The target is the tRNA/rRNA methyltransferase SpoU type domain-containing protein from Thermanaerothrix daxensis.

Target sequence: MLDNLRSAYNVGSIFRIADACGVSPLYLGGITPLPTHPGVKKTALGAEETLPWSYTPNSVKLAQTLKHEGYFLLGVETAGNARSLFDLEKISLSQPVTIVVGNEIAGIDPGLQHLCDTLVWIPMRGYKRSLNVAVAFGIVAYFLRYLTRGTLPEDIDEGSARG

Starting minibinder sequence: NDRRYDFLKNMSPDKAFEFFEMFKRKMRRKMREKMKEKGGPLTRDDIKKIAREVLEEVIEEMAEIMAEAMKEEEGEEGQ

A model of the two together, with the target as the first chain:
């Protein structure tokens, strides 16, 4: 779930990375640029045509619906009471997961943060800097895939091909 | 130095994808190596340790790539 992203380039990058990770669908919320935006088309490089996506004007309502459907909502947030991604061991992720990323400056909307089952940040070598939102999304998605399964990343290699 | 890692926030789309692909490749390689070393499946702790190591390696390699790109741009603009 992309909650009010500002940059069409970041949205396009997320499409490419989600396609490479086998993450679908993408939910584009609020002011988030859509795949029809030239900046998204320029940077998604065709991923926007293969990856399922939908728009919602209200990310909070969609989050409520997904929680009712049994999804675990994982917010990616660099500030506040977020916990380390690498400490996620104590949280069972046997259910389907929705990854929530927010505005590049403001972060995830507070109402949406409250609906998240947990918030995580990515530790970086003693430097606590904001990471590009598309890269942060990709690291979280890829890590969760293997944390919950404990298997080799063969699906991701085959995901870049039609196999 | 803090400025060495400033690129992490504002990567171009191509650099963001390059970062992620490098992370993915290194993760896959280290996971295969660890499975071979222990002769069995990876634990959650194995995966966490590998992910932490790989992330730091990718950050340093990308920082070096960005530093070399800056030198080339400065050389061109400085003339």
């Amino acid at each position: 779930m992309l909650d009010n992203l500002r940059s069409a380039y970041n949205v396009g990058s997320i499409f490419r990375i989600a396609d490479a990770c086998g993450v679908s669908p993408l939910y584009l919320g609020g002011i988030t640029p859509l795949p029809t935006h030239p900046g998204v088309k320029k940077t998604a490089l065709g991923a926007e045509e293969t990856l399922p996506w939908s728009y919602t004007p209200n990310s909070v309502k969609l989050a409520q619906t997904l929680k009712h459907e049994g999804y675990f909502l994982l917010g990616v947030e660099t500030a506040g009471n977020a916990r380390s991604l690498f400490d996620l061991e104590k949280i069972s992720l046997s259910q389907p997961v929705t990854i929530v990323v927010g505005n590049e400056i403001a972060g995830i909307d507070p109402g949406l943060q409250h609906l998240c089952d947990t918030l995580v940040w990515i530790p970086m070598r003693g430097y606590k800097r904001s990471l590009n939102v598309a890269v942060a999304f990709g690291i979280v998605a890829y890590f969760l895939r293997y944390l919950t399964r404990g298997t080799l990343p063969e699906d991701i290699d085959e995901g870049s091909a039609r196999g | 130095n803090d400025r060495r890692y400033d690129f992490l926030k504002n990567m171009s789309p191509d650099k963001a994808f390059e970062f992620f692909e490098m992370f993915k490749r290194k993760m896959r390689r280290k996971m295969r190596e660890k499975m071979k070393e222990k002769g069995g499946p990876l634990t959650r702790d194995d995966i966490k340790k590998i992910a932490r190591e790989v992330l730091e390696e990718v950050i340093e390699e990308m920082a070096e790539i960005m530093a070399e790109a800056m030198k080339e741009e400065e050389g061109e603009e400085g003339q």

All structures and outcomes here are computed predictions, so real binding may differ.

## Position 44

In predicted binding, is R44K an improvement or a regression over the starting design? Neither; it performs on par and is set aside. Both arginine and lysine reach from the binder's third helix to target Leu147, suggesting that either long side chain serves.

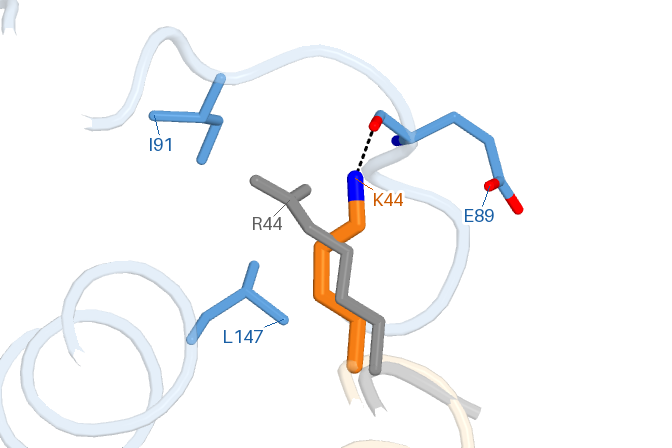
R44K beside target Glu89, Ile91 and Leu147, with the old side chain gray, the new one orange and target residues blue. Only one of the repeated predictions is pictured each time, with dashes for its possible hydrogen bonds; only those that persist from model to model count as bonds in the text.

## Positions 31 and 59

Is M31F+I59Y likely to harm binding? No, it is predicted to be neutral and is not kept. In the binder's second helix, Phe31 retains target Tyr146 and adds Thr151 and Leu152. In the third, Tyr59 retains target Met124 and hydrogen-bonds to the Pro123 backbone. These added contacts bring no evident benefit.

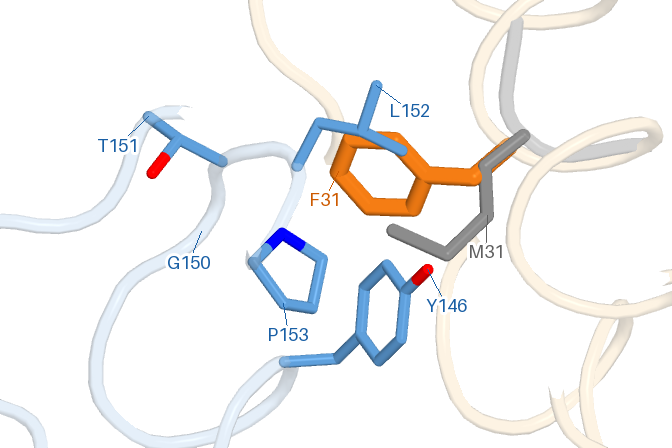
M31F beside target Tyr146, Thr151 and Leu152.

## Positions 11 and 55

With M11P+L55A, would the modelled complex be more or less stable? Far less stable. Binder loop residue 11 trades target Val135 for Asn132, while residue 55, in the third helix, nearly loses target Phe86. Lost hydrophobic contact is a plausible cause, though either replacement could be responsible.

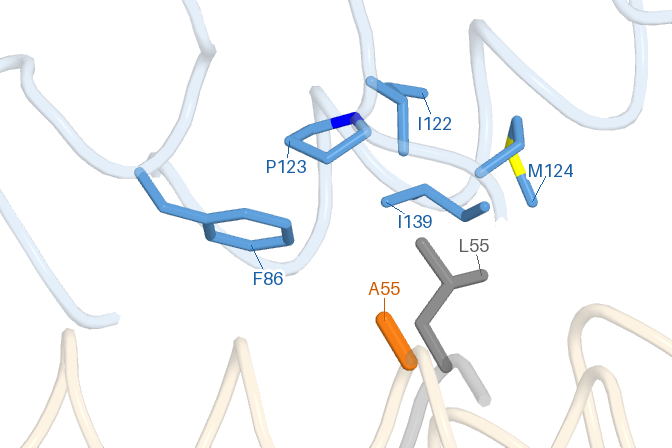
L55A near target Phe86, Met124 and Ile139.

## Position 24

Is K24Y expected to enhance or reduce affinity? It is expected to reduce it. Tyrosine in the second helix rests against target Tyr142, as lysine does, and binder Arg52 gains a salt bridge to target Asp87. The contacts do not explain the decline.

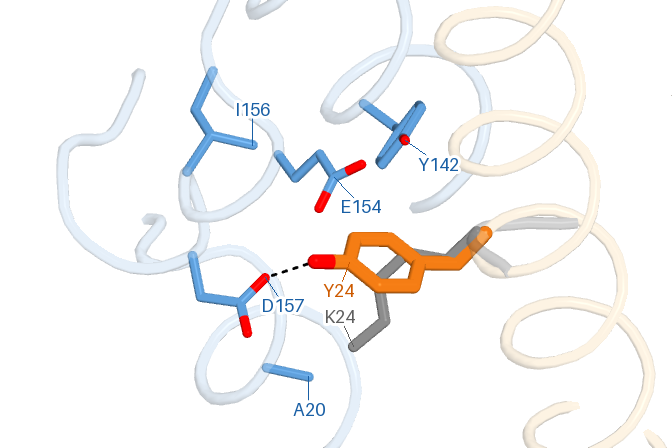
K24Y near target Ala20, Tyr142 and Asp157.

## Position 16

In predicted binding, is A16I an improvement or a regression? An improvement, making this the best design so far. Alanine in the second helix only grazes the target, whereas isoleucine settles against its Val135, probably filling spare hydrophobic space. Binder Phe20 also gains target Val135 and Ile139, although binder Met11 and Phe19 give up that valine.

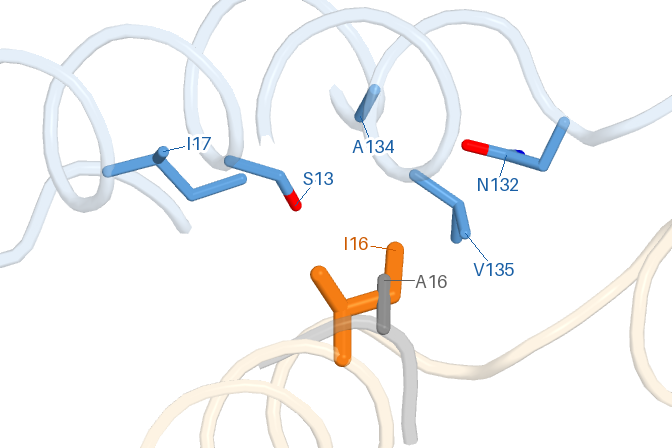
A16I among target Ile17, Asn132 and Val135.

## Positions 28, 31, 35 and 52

Is adding R28L+M31H+M35H+R52M likely to harm binding? Yes, it is predicted to be harmful. Along the binder's second helix, Leu28 exchanges a salt bridge with target Asp157 for contact with Leu152. Binder His31 leaves target Tyr146 and Ile156 for Thr151 and the Gly150 backbone, and binder His35 finds no lasting partner. In the third helix, Met52 holds target Phe86 but loses Pro123. Lost charge pairing and nonpolar contact may both matter.

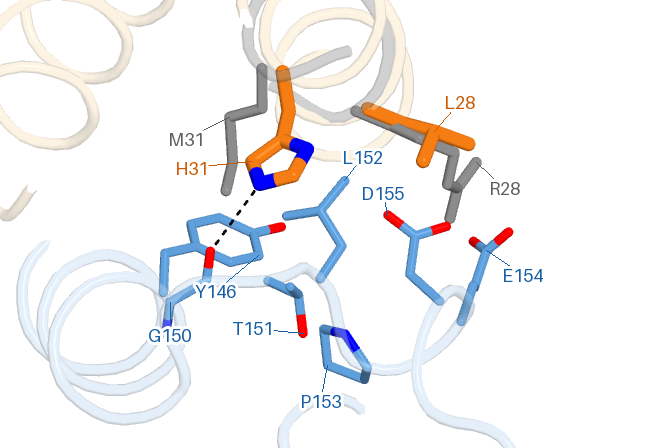
R28L+M31H near target Tyr146, Gly150, Thr151 and Leu152.

## Position 27

If M27Y goes into the binder, is the modelled complex more or less stable? Much less stable. The second-helix tyrosine touches target Tyr142 as well as Tyr146, but binder Phe20 loses target Val135 and Ile139, and binder Phe23 loses target Tyr146. The rigid ring may be displacing its neighbors.

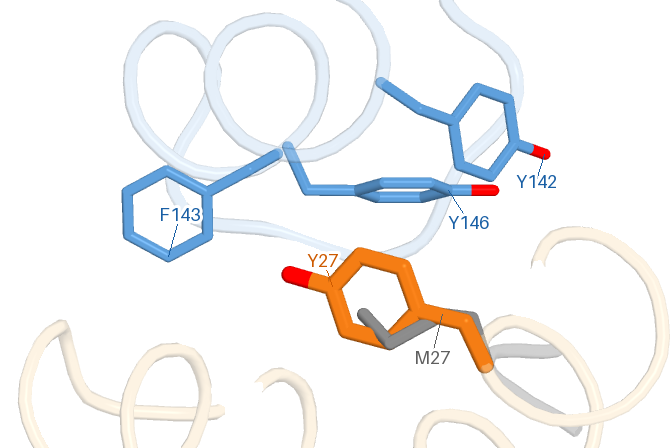
M27Y beside target Tyr142, Phe143 and Tyr146.

## Positions 8, 17, 51 and 52

Should we expect L8W+F17Q+A51Y+R52N to enhance or reduce affinity? A large reduction is expected. In the binder's third helix, Tyr51 reaches target Phe86, Ile139, Tyr142 and Tyr146, while binder Phe23 loses both tyrosines, suggesting competition for space. Binder Trp8 and Asn52 lose target Met124 and Pro123, respectively, and binder Gln17 swaps packing for a hydrogen bond with target Arg16. No single replacement can be blamed.

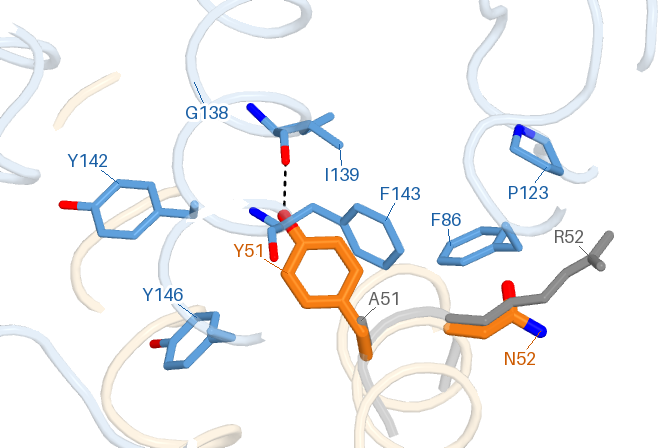
A51Y+R52N near target Phe86, Ile139, Tyr142 and Phe143.

## Positions 17 and 20

Does F17M+F20V improve on the best design so far in predicted binding, or fall behind it? It improves, and both replacements join A16I. In the second helix, Met17 keeps target Arg16 and adds Ile17. Binder Val20 keeps target Ile17, Gly138 and Tyr142 but releases Val135 and Ile139. Shedding two rings may let the helix settle better, since binder Ile16 gains target Asn132 and Ala134, and binder Met11 recovers target Val135.

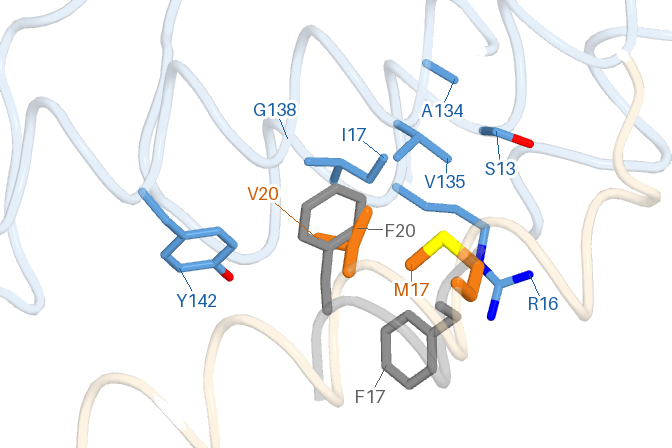
F17M+F20V beside target Arg16, Ile17, Gly138 and Tyr142.

## Position 24 again

Is K24D likely to hurt binding? No, the prediction is neutral, and lysine stays. Aspartate maintains contact with target Tyr142 and hydrogen-bonds to Tyr146. However, binder Arg28 now lies near target Arg145, and their repulsion may offset that bond.

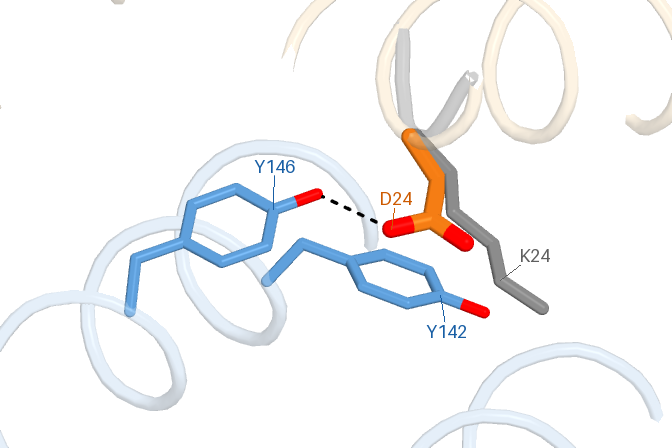
K24D beside target Tyr142 and Tyr146.

## Position 44 again

Would R44K now make the modelled complex more or less stable? About equally stable, so arginine remains. Lysine preserves contact with target Leu93 and Leu147 but drops a hydrogen bond to the Ile91 backbone, which apparently contributes little.

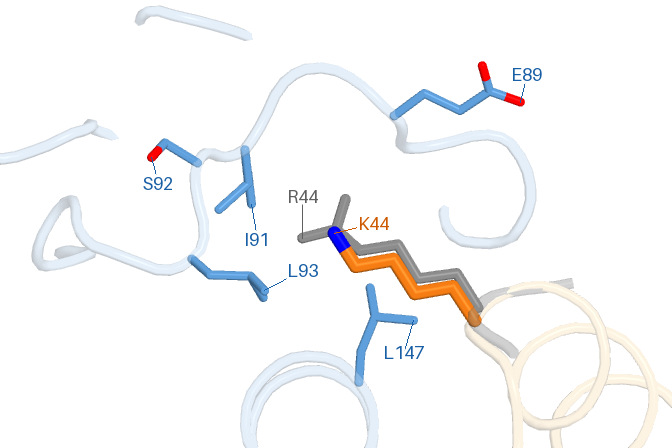
R44K near target Ile91, Leu93 and Leu147.

## Positions 16 and 51

Is I16W+A51F expected to raise or lower affinity? It is expected to lower it. Binder Trp16 keeps target Val135 but exchanges Ser13, Asn132 and Ala134 for Ile17 and Gly138. Binder Phe51 extends beyond target Phe86 and Phe143 to Ile139, Tyr142 and Tyr146. Either ring might shift the binder, whose first-helix Tyr5 leaves target Arg125 and Arg129 for Tyr127.

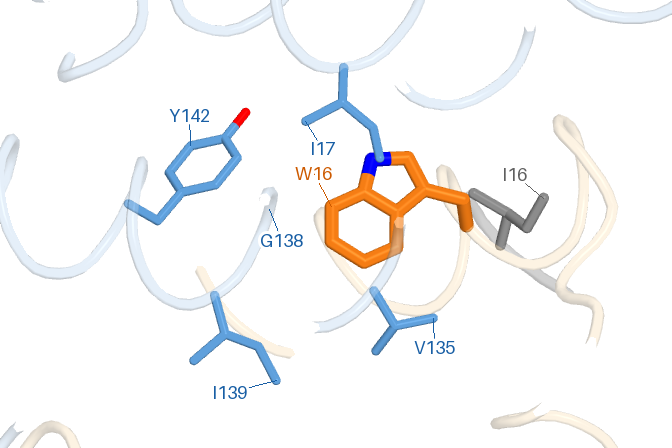
I16W near target Ile17, Val135 and Gly138, with the old binder laid onto the new pose.

## Positions 9, 23, 24 and 47

For predicted binding, is K9V+F23E+K24Q+I47L an improvement or a regression? A large regression. In the second helix, Glu23 loses target Ile139 and scarcely reaches Tyr142, and its charge probably suits this hydrophobic patch poorly. In the first, Val9 forfeits a hydrogen bond to the target's Glu104 backbone, another possible cost. Binder Gln24 hydrogen-bonds to target Tyr142 and binder Leu47 adds target Gly150, without rescuing the variant.

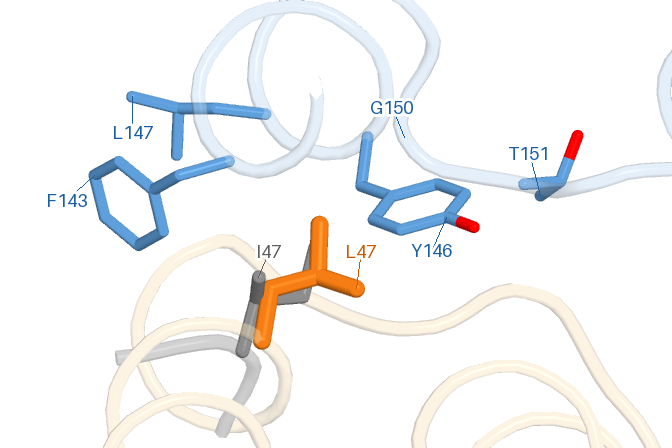
I47L beside target Tyr146, Leu147 and Gly150.

## Positions 11, 17, 27 and 55

Is M11A+M17F+M27V+L55M likely to harm binding? Yes, the predicted harm is severe. Binder Ala11 loses target Val135, and binder Met55 keeps target Phe86 but loses Ile139. Binder Phe17 adds target Ala20, while binder Val27 still meets target Tyr146. Positions 11 and 55 again lose hydrophobic contact together, so their separate importance remains unknown.

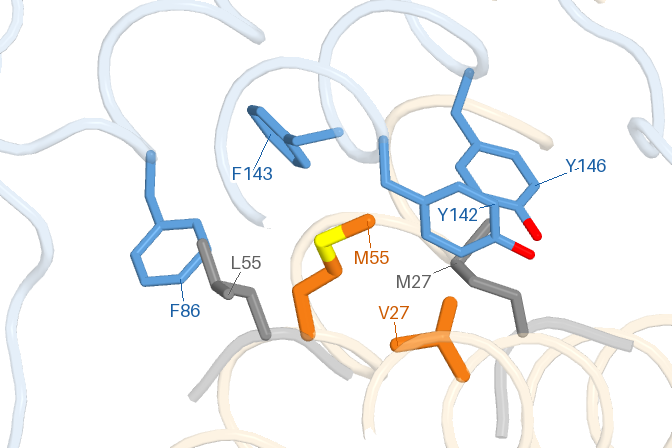
M27V+L55M near target Phe86 and Tyr146, with the old binder laid onto the new pose.

## Positions 2, 24, 48 and 56

With D2S+K24D+K48S+E56D, would the modelled complex be more or less stable? More stable, and all four replacements are kept. In the third helix, Asp56 touches target Arg125 and hydrogen-bonds to its backbone, where glutamate has no lasting partner. Binder Ser48 gives up packing against target Phe86 and Phe143, moves its hydrogen bond from the Leu88 backbone to that of Phe86, and meets Glu89. Binder Asp24 again bonds to target Tyr146, while Ser2, in the binder's opening loop, loses the salt bridge to target Arg129. Since K24D alone is neutral, the gain probably needs at least one of the others.

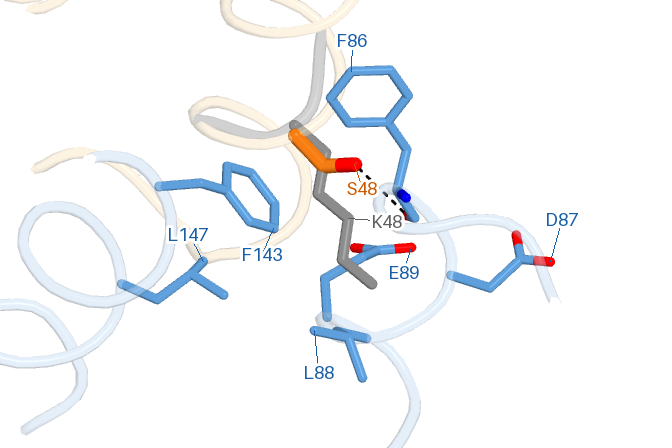
K48S near target Phe86, Leu88, Glu89 and Phe143.

## What the target wants

The best design overall carries D2S+A16I+F17M+F20V+K24D+K48S+E56D. It is predicted to bind far better than the starting design, with a confidently modelled interface.

Its sequence: NSRRYDFLKNMSPDKIMEFVEMFDRKMRRKMREKMKEKGGPLTRDDISKIAREVLDEVIEEMAEIMAEAMKEEEGEEGQ

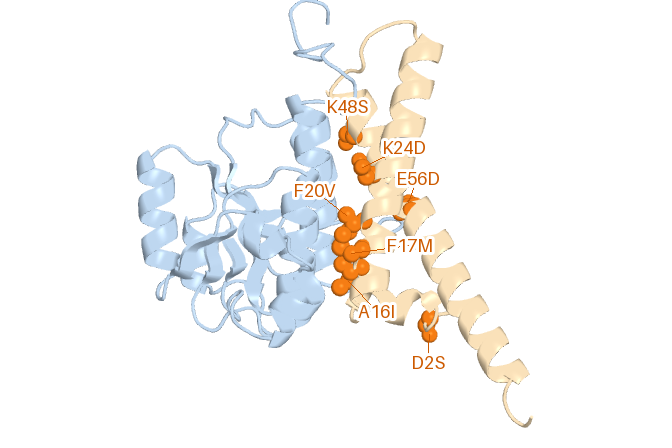
The whole complex, with the target pale blue, the binder pale orange and side chains that differ from the start as orange spheres.

The predictions favor a hydrophobic face with carefully sized side chains. On the binder's second helix, medium-sized Ile16, Met17 and Val20 cover the region around target Ile17, Val135 and Gly138, while aromatic Phe23 and flexible Met27 cover target Ile139, Tyr142 and Tyr146. On the third, small Ala51 and aliphatic Leu55 meet target Phe86. Binder Leu8 and Met11 extend the face to target Leu131 and Val135.

Around this core, the predictions favor short polar residues at binder positions 24, 48 and 56, at least in combination with Ser2, and accept arginine or lysine at 44. They disfavor tyrosine at 24 or 27. With less certainty, because these replacements come in groups, they also disfavor large rings at 16 or 51, a charge at 23 and shorter side chains at 11 and 55. A bigger residue often touches more of this target without improving predicted binding, so check what its neighbors lose.